# Side-chain replacements in an antibody directed at a YdhG-like protein

A loop tryptophan, set between a lysine and an asparagine, is the most distinctive residue of the site examined here on a YdhG-like domain-containing protein from Alphaproteobacteria. The binder is an antibody Fv. All structures and outcomes are computed predictions, not measurements.

Target sequence: MADLPTETLAVVQELSALIRAAHPGLVEGIKWNAPSFALDGTDLVTLGLQRDGTARLVLHRGAKAKDNSDFRFDDPDGLADWPAPDRGVVVIKNSTEMAAKAEPLVAMVRRWVGA

Starting antibody: VH: EVHLQQSGPELVKPGASVKMSCKTSGYTFTYYAMHWMKQSHGKSLEWIGGIITYSGVATYNQKFKVRATLTVGRSSSTAYMDLRSLTSEDSAVYYCVREDIFESYGLAVWGAGTTVTVSS VL: DIVLTQSPGSLTVSLGQRATISCRASESLLDFGDNYLHWYQQKPGQSPKLLIYRASELEFGIPARFNGSGSGTDFALTINPVEADDVATYFCQQDEDEPYTFGGGTKLEIK

Folding the sequences together gives this model.
Amino acid sequence: MADLPTETLAVVQELSALIRAAHPGLVEGIKWNAPSFALDGTDLVTLGLQRDGTARLVLHRGAKAKDNSDFRFDDPDGLADWPAPDRGVVVIKNSTEMAAKAEPLVAMVRRWVGA
Amino acid sequence: EVHLQQSGPELVKPGASVKMSCKTSGYTFTYYAMHWMKQSHGKSLEWIGGIITYSGVATYNQKFKVRATLTVGRSSSTAYMDLRSLTSEDSAVYYCVREDIFESYGLAVWGAGTTVTVSS
Amino acid sequence: DIVLTQSPGSLTVSLGQRATISCRASESLLDFGDNYLHWYQQKPGQSPKLLIYRASELEFGIPARFNGSGSGTDFALTINPVEADDVATYFCQQDEDEPYTFGGGTKLEIK
């Protein structure tokens, strides 16, 4: 059973720092076996690591039961895949991609948690 | 070989506290969350909470939040659970459990359990 | 809390027969295209053992006679053919939403 590369955990820790900085009311915890950030008791951003070393940043509005018929969130830079209007997945493959995406990702996360 | 070595059985009186440990080996401790489960004799399991080992941030089942504290000793690759104000209803086996690295793929790696018996 | 209701509570089958255990969730466990429902086997005096993850994926080292099915709120574990080594209690568990919860268990016996 091999551990993941050190670079992969560093990406997760950098994403955590980015998210913490997005809103002072965010509370860290666990969701889906991963670091997660909640505002007013609702998880909004959850991180993940895949077995292949790929990091994820998941934008969501907590567990199911949200009515999203009127929900809209624009992703003009195409940073995420959107399996639902209120469920977005940003993939970060390595440190180089993290660096390239950091600035637009910060802006996106701030809009997501502050909207 | 991944292994979770849990501390030995505890026999205590009502009102006492216990602190149990889960010493890990065979993997990098800080890459994985650690979860704690309670199983009363003949019953199903209850999730007590989980802790992100590199940050020490814990999330608790609200049922246990007042009386349970999860911590880690990173240098010793050990997770701890402190359970306070014990009653007879706390008599159970307590497991530490590791899942995959920051993703939900089921609870694959279990300790053997720490048996706590609360008796007057 | 998401409640998982297992049925039956106990099940007796003959060797070589099919056993089916049901798990119903009070809320959908389908999220991001995956069902956050897992199955475990527990023998007396032992820790639970993961059998199936995400409703239908076989855990490494688990025999193919174990099969998971279902989606959303209705799930099943099928054991076919049942062998003597399968005498145990079986649990479903969800981690879609905190607190993580378990079904009440199904005790499988061989007649």

Numbering runs sequentially along each chain. Antibody residues are marked heavy or light, and unmarked residues belong to the target. Each candidate is built on the template, the best design so far.

## 1. Heavy 31; light 31 and 96

The first candidate changes heavy tyrosine 31 to isoleucine, light aspartate 31 to serine and light glutamate 96 to aspartate. The original residues respectively rest on Asp3, Leu4 and Leu9, pair with Arg87, and form a backbone hydrogen bond with Trp32.

Predicted binding rises, and this becomes the template. Heavy Ile31 keeps the leucine contacts, light Ser31 bonds to the Ala63 backbone, and light Asp96 forms a salt bridge with Lys64. Better engagement of that loop may contribute.

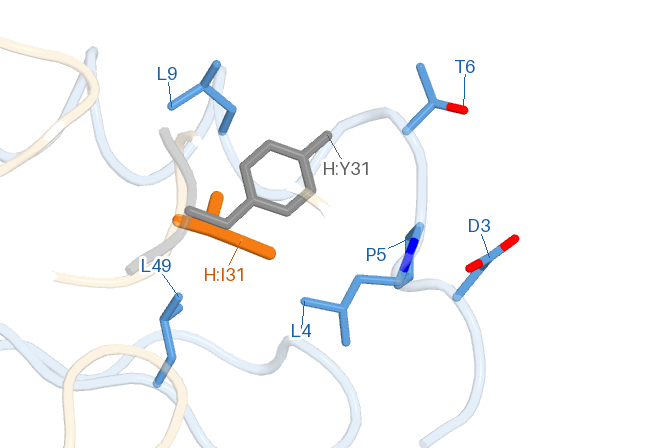
Heavy tyrosine 31 to isoleucine near Asp3, Leu4 and Leu9, with the old side chain gray, the new orange and target residues blue. Each close-up shows one of several predicted models, with close polar atoms joined by dashes; some don't hold up in repeat predictions, and the text doesn't count them.

## 2. Heavy 52; light 28

Heavy isoleucine 52 to leucine alters a CDR-H2 contact with Ile30 and Pro35. Light serine 28 to aspartate alters a residue whose backbone bonds to Lys64.

The candidate is predicted to perform like the template, which stays. Heavy Leu52 additionally reaches Glu28, but the existing contacts persist, which probably explains the similarity.

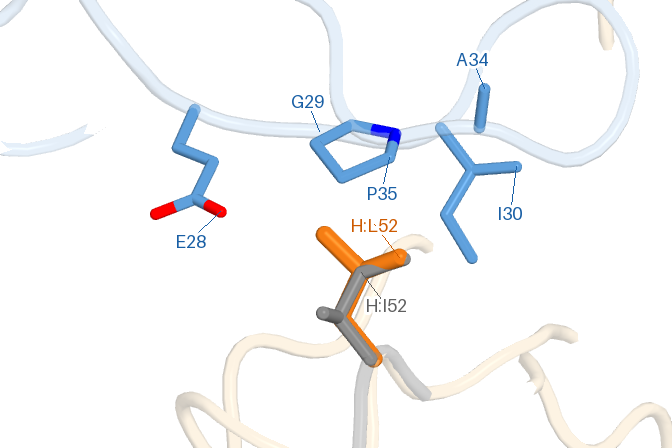
Heavy isoleucine 52 to leucine beside Glu28, Ile30 and Pro35.

## 3. Heavy 100; light 100

Heavy aspartate 100 to tyrosine replaces the CDR-H3 partner of Arg51, and light tyrosine 100 to arginine replaces a hydrogen-bond partner of the Asn33 backbone.

The modelled interface is much less stable. Heavy Tyr100 lies against Leu49, while light Arg100 only grazes Asn33. The new packing apparently cannot repay the lost salt bridge and hydrogen bond.

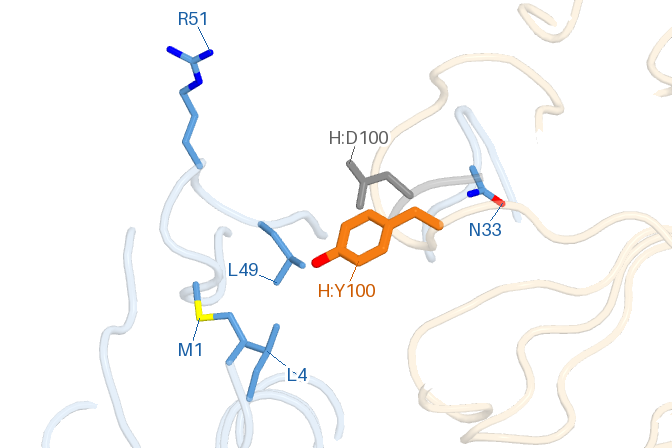
Heavy aspartate 100 to tyrosine near Asn33, Leu49 and Arg51.

## 4. Heavy 105; light 31

Heavy tyrosine 105 to glutamate, at the fringe of Arg51, accompanies light serine 31 to valine, where the serine bonds to the Ala63 backbone.

The pair is predicted to be strongly detrimental. Heavy Glu105 gains a salt bridge with Arg51, and light Val31 contacts Trp32 and Ala63 but has no hydroxyl. That loss, or a vanished CDR-H3 bond to Asn33, may outweigh the gains.

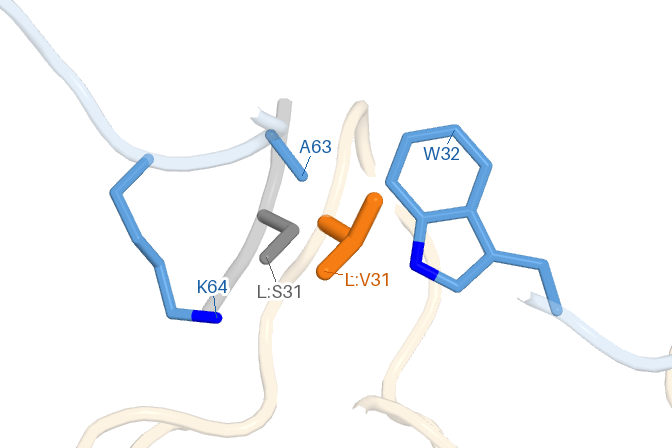
Light serine 31 to valine among Trp32, Ala63 and Lys64.

## 5. Heavy 102 and 103; light 96

This candidate combines heavy phenylalanine 102 to arginine, heavy glutamate 103 to glutamine and light aspartate 96 to leucine. The phenylalanine sits against Ala34, Pro35 and Leu49, and the acids pair with Arg56 and Lys64 respectively.

Predicted binding drops sharply, and no reliable binding geometry emerges. Placing a charge on a nonpolar patch is a plausible cause, although both salt-bridging acids are also gone.

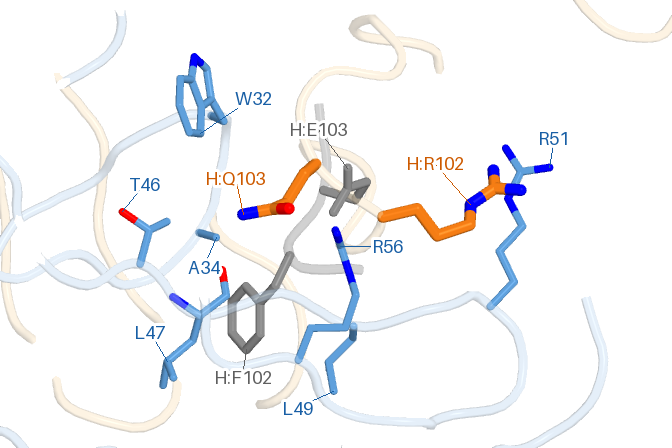
Heavy phenylalanine 102 to arginine and glutamate 103 to glutamine, overlaid on the template's pose near Ala34, Leu49 and Arg56.

## 6. Heavy 52 and 99; light 28 and 98

Heavy isoleucine 52 to leucine and light serine 28 to aspartate return, joined by heavy glutamate 99 to glycine and light glutamate 98 to serine. The heavy glutamate touches Asn33; the light one pairs with Lys31 but lies near the like-charged Asp43.

The candidate is predicted to outperform the template and succeeds it. Both former glutamate positions largely withdraw from the target, while light Leu30 and Ser31 gain bonds to Lys64. Since the returning pair was neutral alone, removing the glutamates probably matters, perhaps by easing repulsion.

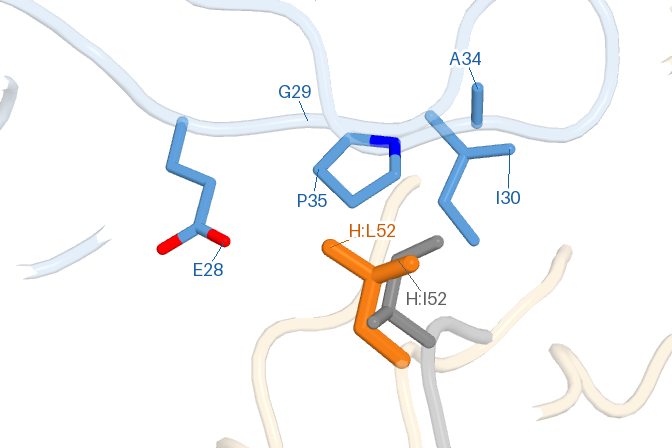
Heavy isoleucine 52 to leucine against Glu28, Ile30 and Pro35.

## 7. Heavy 59 and 101; light 29

The replacements are heavy threonine 59 to aspartate, heavy isoleucine 101 to lysine and light leucine 29 to glutamine. These positions respectively bond to the Ile30 backbone, contact Leu4, Leu49 and Arg51, and skim Lys64.

The interface is plausibly as stable as before in the model, so the template stands. Heavy Asp59 preserves its bond, and heavy Lys101 exchanges Leu4 for a bond to the Arg51 backbone, perhaps an even trade.

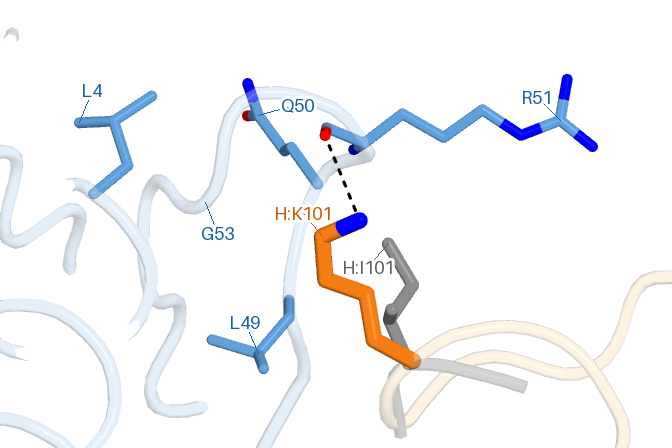
Heavy isoleucine 101 to lysine near Leu4, Leu49 and Arg51.

## 8. Heavy 31 and 99; light 28 and 31

Heavy isoleucine 31 to aspartate, on Leu4 and Leu9, accompanies three reversions: heavy glycine 99 to glutamate near Asn33, and light aspartate 28 to serine and light serine 31 to aspartate, both at residues bonded to Lys64.

The set is predicted to be highly detrimental. Light Asp31 regains Arg87, but CDR-L1 loses its bonds to Lys64, and heavy Asp31 loses Leu4. A carboxylate probably suits this leucine surface poorly.

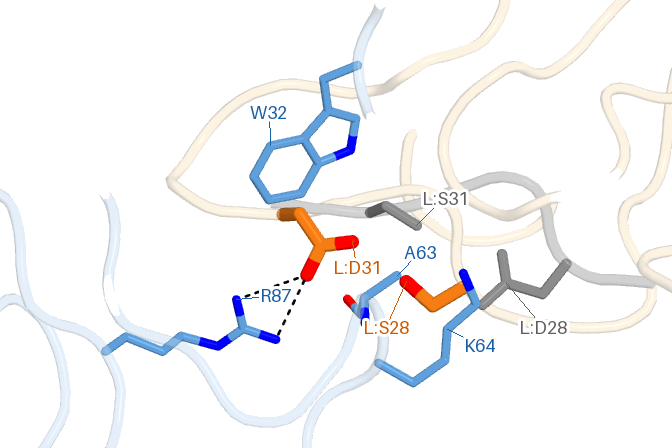
Light serine 31 to aspartate and aspartate 28 to serine near Trp32, Lys64 and Arg87.

## 9. Heavy 28 and 59; light 100

Heavy threonine 28 to arginine, heavy threonine 59 to tyrosine and light tyrosine 100 to methionine replace residues that hydrogen-bond to Asp3, the Ile30 backbone and the Asn33 backbone respectively.

Modelled binding falls steeply. Heavy Arg28 bonds to the Leu4 backbone, heavy Tyr59 lies along Glu28 to Ile30, and light Met100 makes no lasting contact. The lost bonds to the target's backbone may be costly.

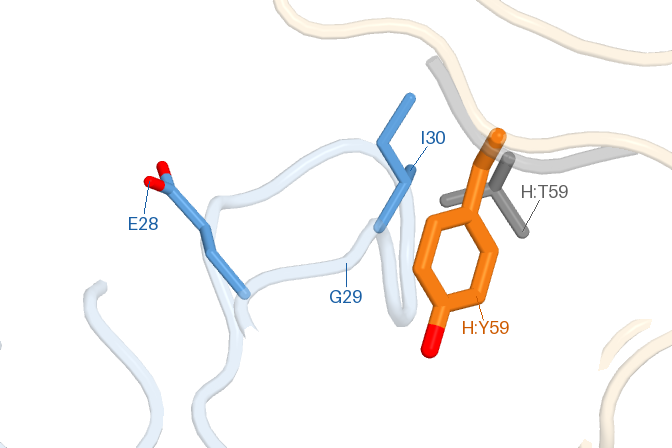
Heavy threonine 59 to tyrosine along Glu28, Gly29 and Ile30.

## 10. Heavy 54; light 32, 36 and 98

Heavy tyrosine 54 to glycine removes a ring touching Leu9, Ser16, Glu28 and Pro35. Light phenylalanine 32 to alanine removes another touching Trp32, His60, Ala63 and Arg87. Light tyrosine 36 to phenylalanine, on Trp32, and light serine 98 to glycine, near Lys31, complete the set.

The candidate is predicted to underperform the template. Light Phe36 retains Trp32, but both glycines lack steady contacts and light Ala32 keeps only Arg87. Lost aromatic packing is the likely cost.

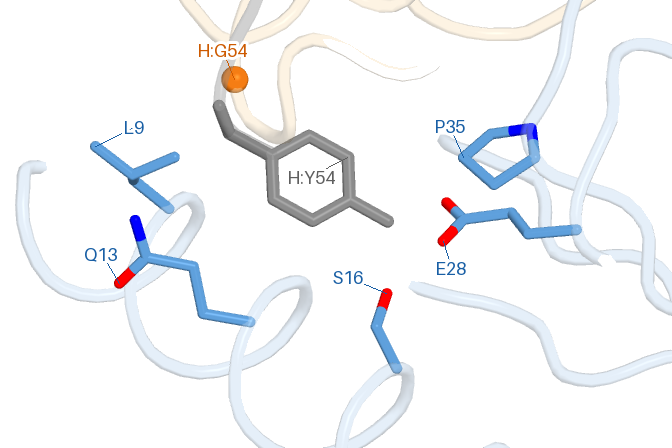
Heavy tyrosine 54 to glycine near Leu9, Ser16, Glu28 and Pro35.

## 11. Heavy 104; light 30

Heavy serine 104 to tryptophan and light leucine 30 to asparagine alter residues whose backbones bond to Trp32 and Lys64 respectively.

The computed interface is less stable. Heavy Trp104 contacts Trp32 and Val58, yet both backbone bonds disappear, suggesting that the loops shift out of register.

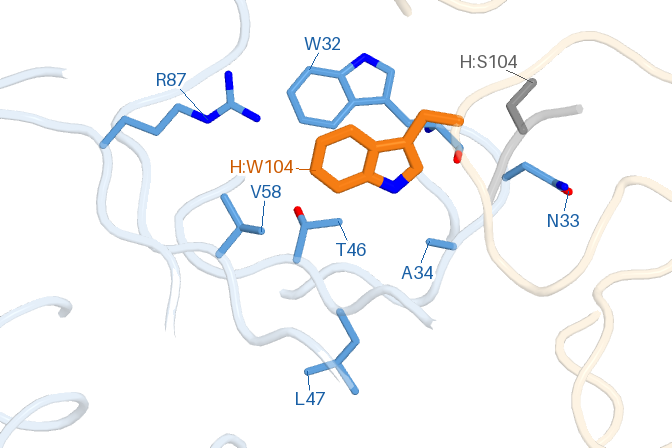
Heavy serine 104 to tryptophan near Trp32 and Val58.

## 12. Heavy 50, 55 and 104

Heavy glycine 50 to proline and heavy serine 55 to glycine lie at the margins of Ile30 and Glu28. Heavy serine 104 to proline affects the backbone partner of Trp32.

These replacements are predicted to harm binding severely. The prolines touch Ile30 and Trp32, but the backbone bond is lost. Proline lacks an amide hydrogen and restricts the chain, so either proline could distort its loop.

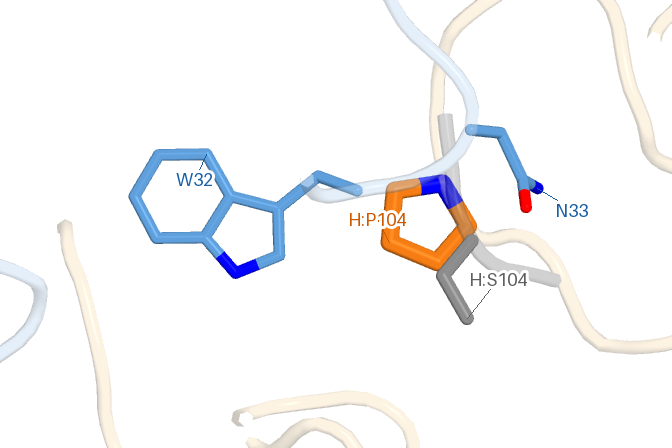
Heavy serine 104 to proline beside Trp32 and Asn33.

## 13. Heavy 103; light 36

Heavy glutamate 103 to glycine alters a residue that pairs with Arg56 and bonds through its backbone to Asn33. Light tyrosine 36 to asparagine removes a ring from Trp32.

Binding rises in the model, and the candidate becomes the template. The salt bridge and ring packing are lost, but heavy Gly103 and Ile101 gain backbone bonds to Asn33. Glycine's flexibility may let CDR-H3 fit more closely, although neither replacement is tested alone.

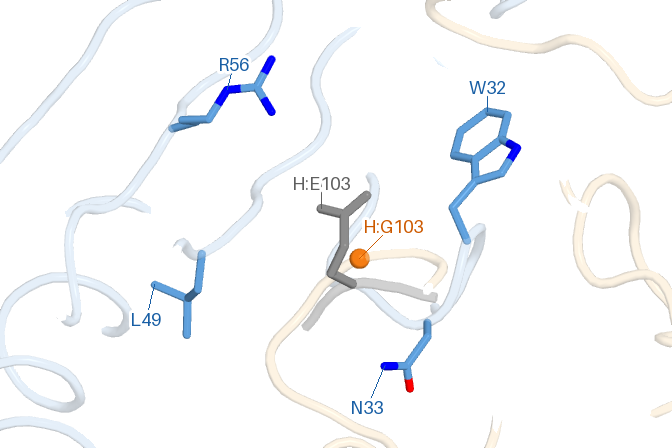
Heavy glutamate 103 to glycine near Asn33 and Arg56.

## 14. Heavy 100, 102 and 103

Within the heavy chain, aspartate 100 to threonine, phenylalanine 102 to leucine and glycine 103 to histidine are combined. The aspartate pairs with Arg51, the phenylalanine spans Val12, Ala34, Pro35, Gly48 and Leu49, and the glycine bonds to Asn33.

The candidate is predicted to fall far below the template. Heavy Thr100 and Leu102 now touch Met1, heavy His103 meets Trp32, and these positions lose Asn33 and Arg51. The loop appears displaced.

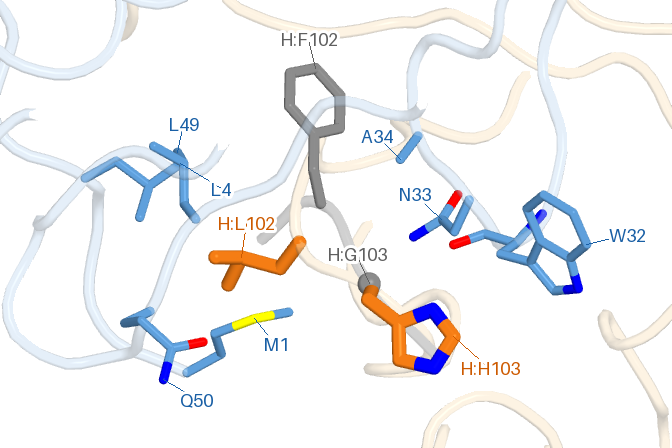
Heavy phenylalanine 102 to leucine and glycine 103 to histidine near Met1, Trp32, Asn33 and Leu49.

## 15. Heavy 55 and 104; light 29 and 32

Heavy serine 55 to lysine and light leucine 29 to tyrosine affect peripheral positions near Glu28 and Lys64. Heavy serine 104 to glycine and light phenylalanine 32 to asparagine affect direct partners of Trp32.

The predicted interface is far less stable. Heavy Lys55 pairs with Glu28 but approaches the positive Arg20, heavy Gly104 loses its backbone bond, and light Asn32 retains only Trp32. A weakened hold around the tryptophan probably contributes.

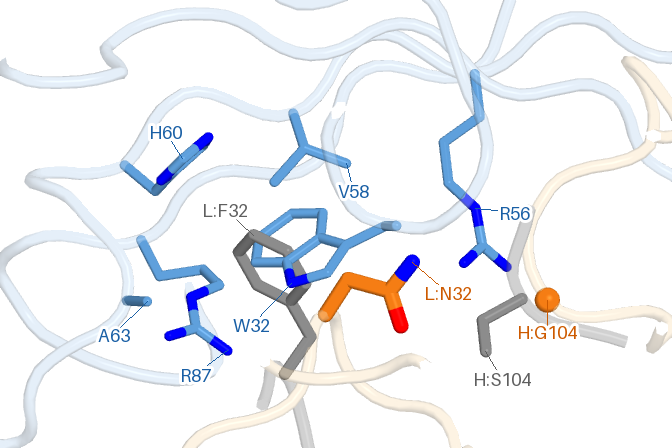
Light phenylalanine 32 to asparagine and heavy serine 104 to glycine near Trp32, Val58, His60 and Arg87.

## 16. Heavy 52 and 104; light 97

Heavy leucine 52 to lysine, heavy serine 104 to tyrosine and light aspartate 97 to tyrosine replace, respectively, a contact with Glu28, Ile30 and Pro35, the backbone partner of Trp32, and the salt-bridge partner of Lys31.

The combination is predicted to be very detrimental, and the model cannot place the antibody reliably. No contacts can be read, but a charge against Ile30 and Pro35 may be unfavorable.

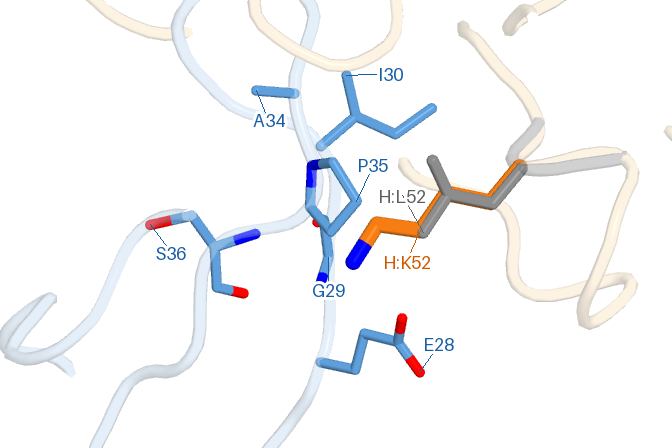
Heavy leucine 52 to lysine, overlaid on the template's pose near Glu28, Ile30 and Pro35.

## What the predictions favor

Candidate 13, which also carries the replacements of candidates 1 and 6, is the best design. Its interface is confidently modelled, and its predicted binding far exceeds that of the starting antibody.

Final antibody: VH: EVHLQQSGPELVKPGASVKMSCKTSGYTFTIYAMHWMKQSHGKSLEWIGGILTYSGVATYNQKFKVRATLTVGRSSSTAYMDLRSLTSEDSAVYYCVRGDIFGSYGLAVWGAGTTVTVSS VL: DIVLTQSPGSLTVSLGQRATISCRASEDLLSFGDNNLHWYQQKPGQSPKLLIYRASELEFGIPARFNGSGSGTDFALTINPVEADDVATYFCQQDDDSPYTFGGGTKLEIK

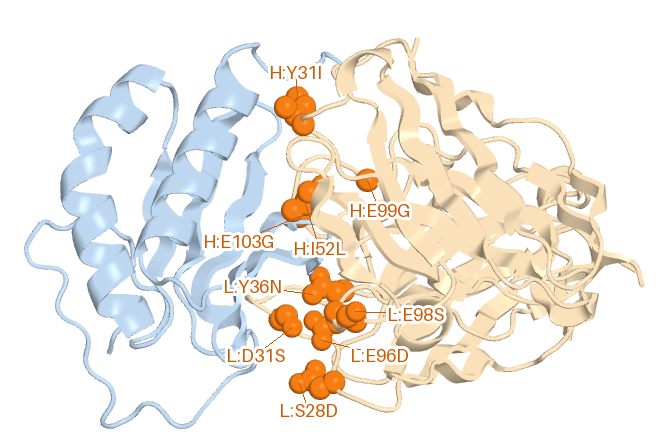
The final complex, with the target pale blue, the antibody pale orange and side chains that differ from the start as orange spheres.

Because replacements come in groups, individual preferences remain inferences. The predictions favor backbone hydrogen bonding to Trp32 and Asn33, supplied by a CDR-H3 with glycine at heavy 103 and serine at heavy 104, and supported by light Tyr100. Aromatic rings at heavy 54, heavy 102 and light 32 cover the neighboring surfaces, while aliphatic residues suit heavy 31 and 52. Aspartates at heavy 100, light 96 and light 97 meet Arg51, Lys64 and Lys31, and light Ser31 adds a hydrogen bond to Lys64.

The predictions disfavor charges on the nonpolar patches, removal of those rings, and every alternative tried at heavy 104. Small residues appear preferable to glutamate at heavy 99 and light 98, and an added salt bridge is unlikely to help if it comes at the expense of backbone hydrogen bonds.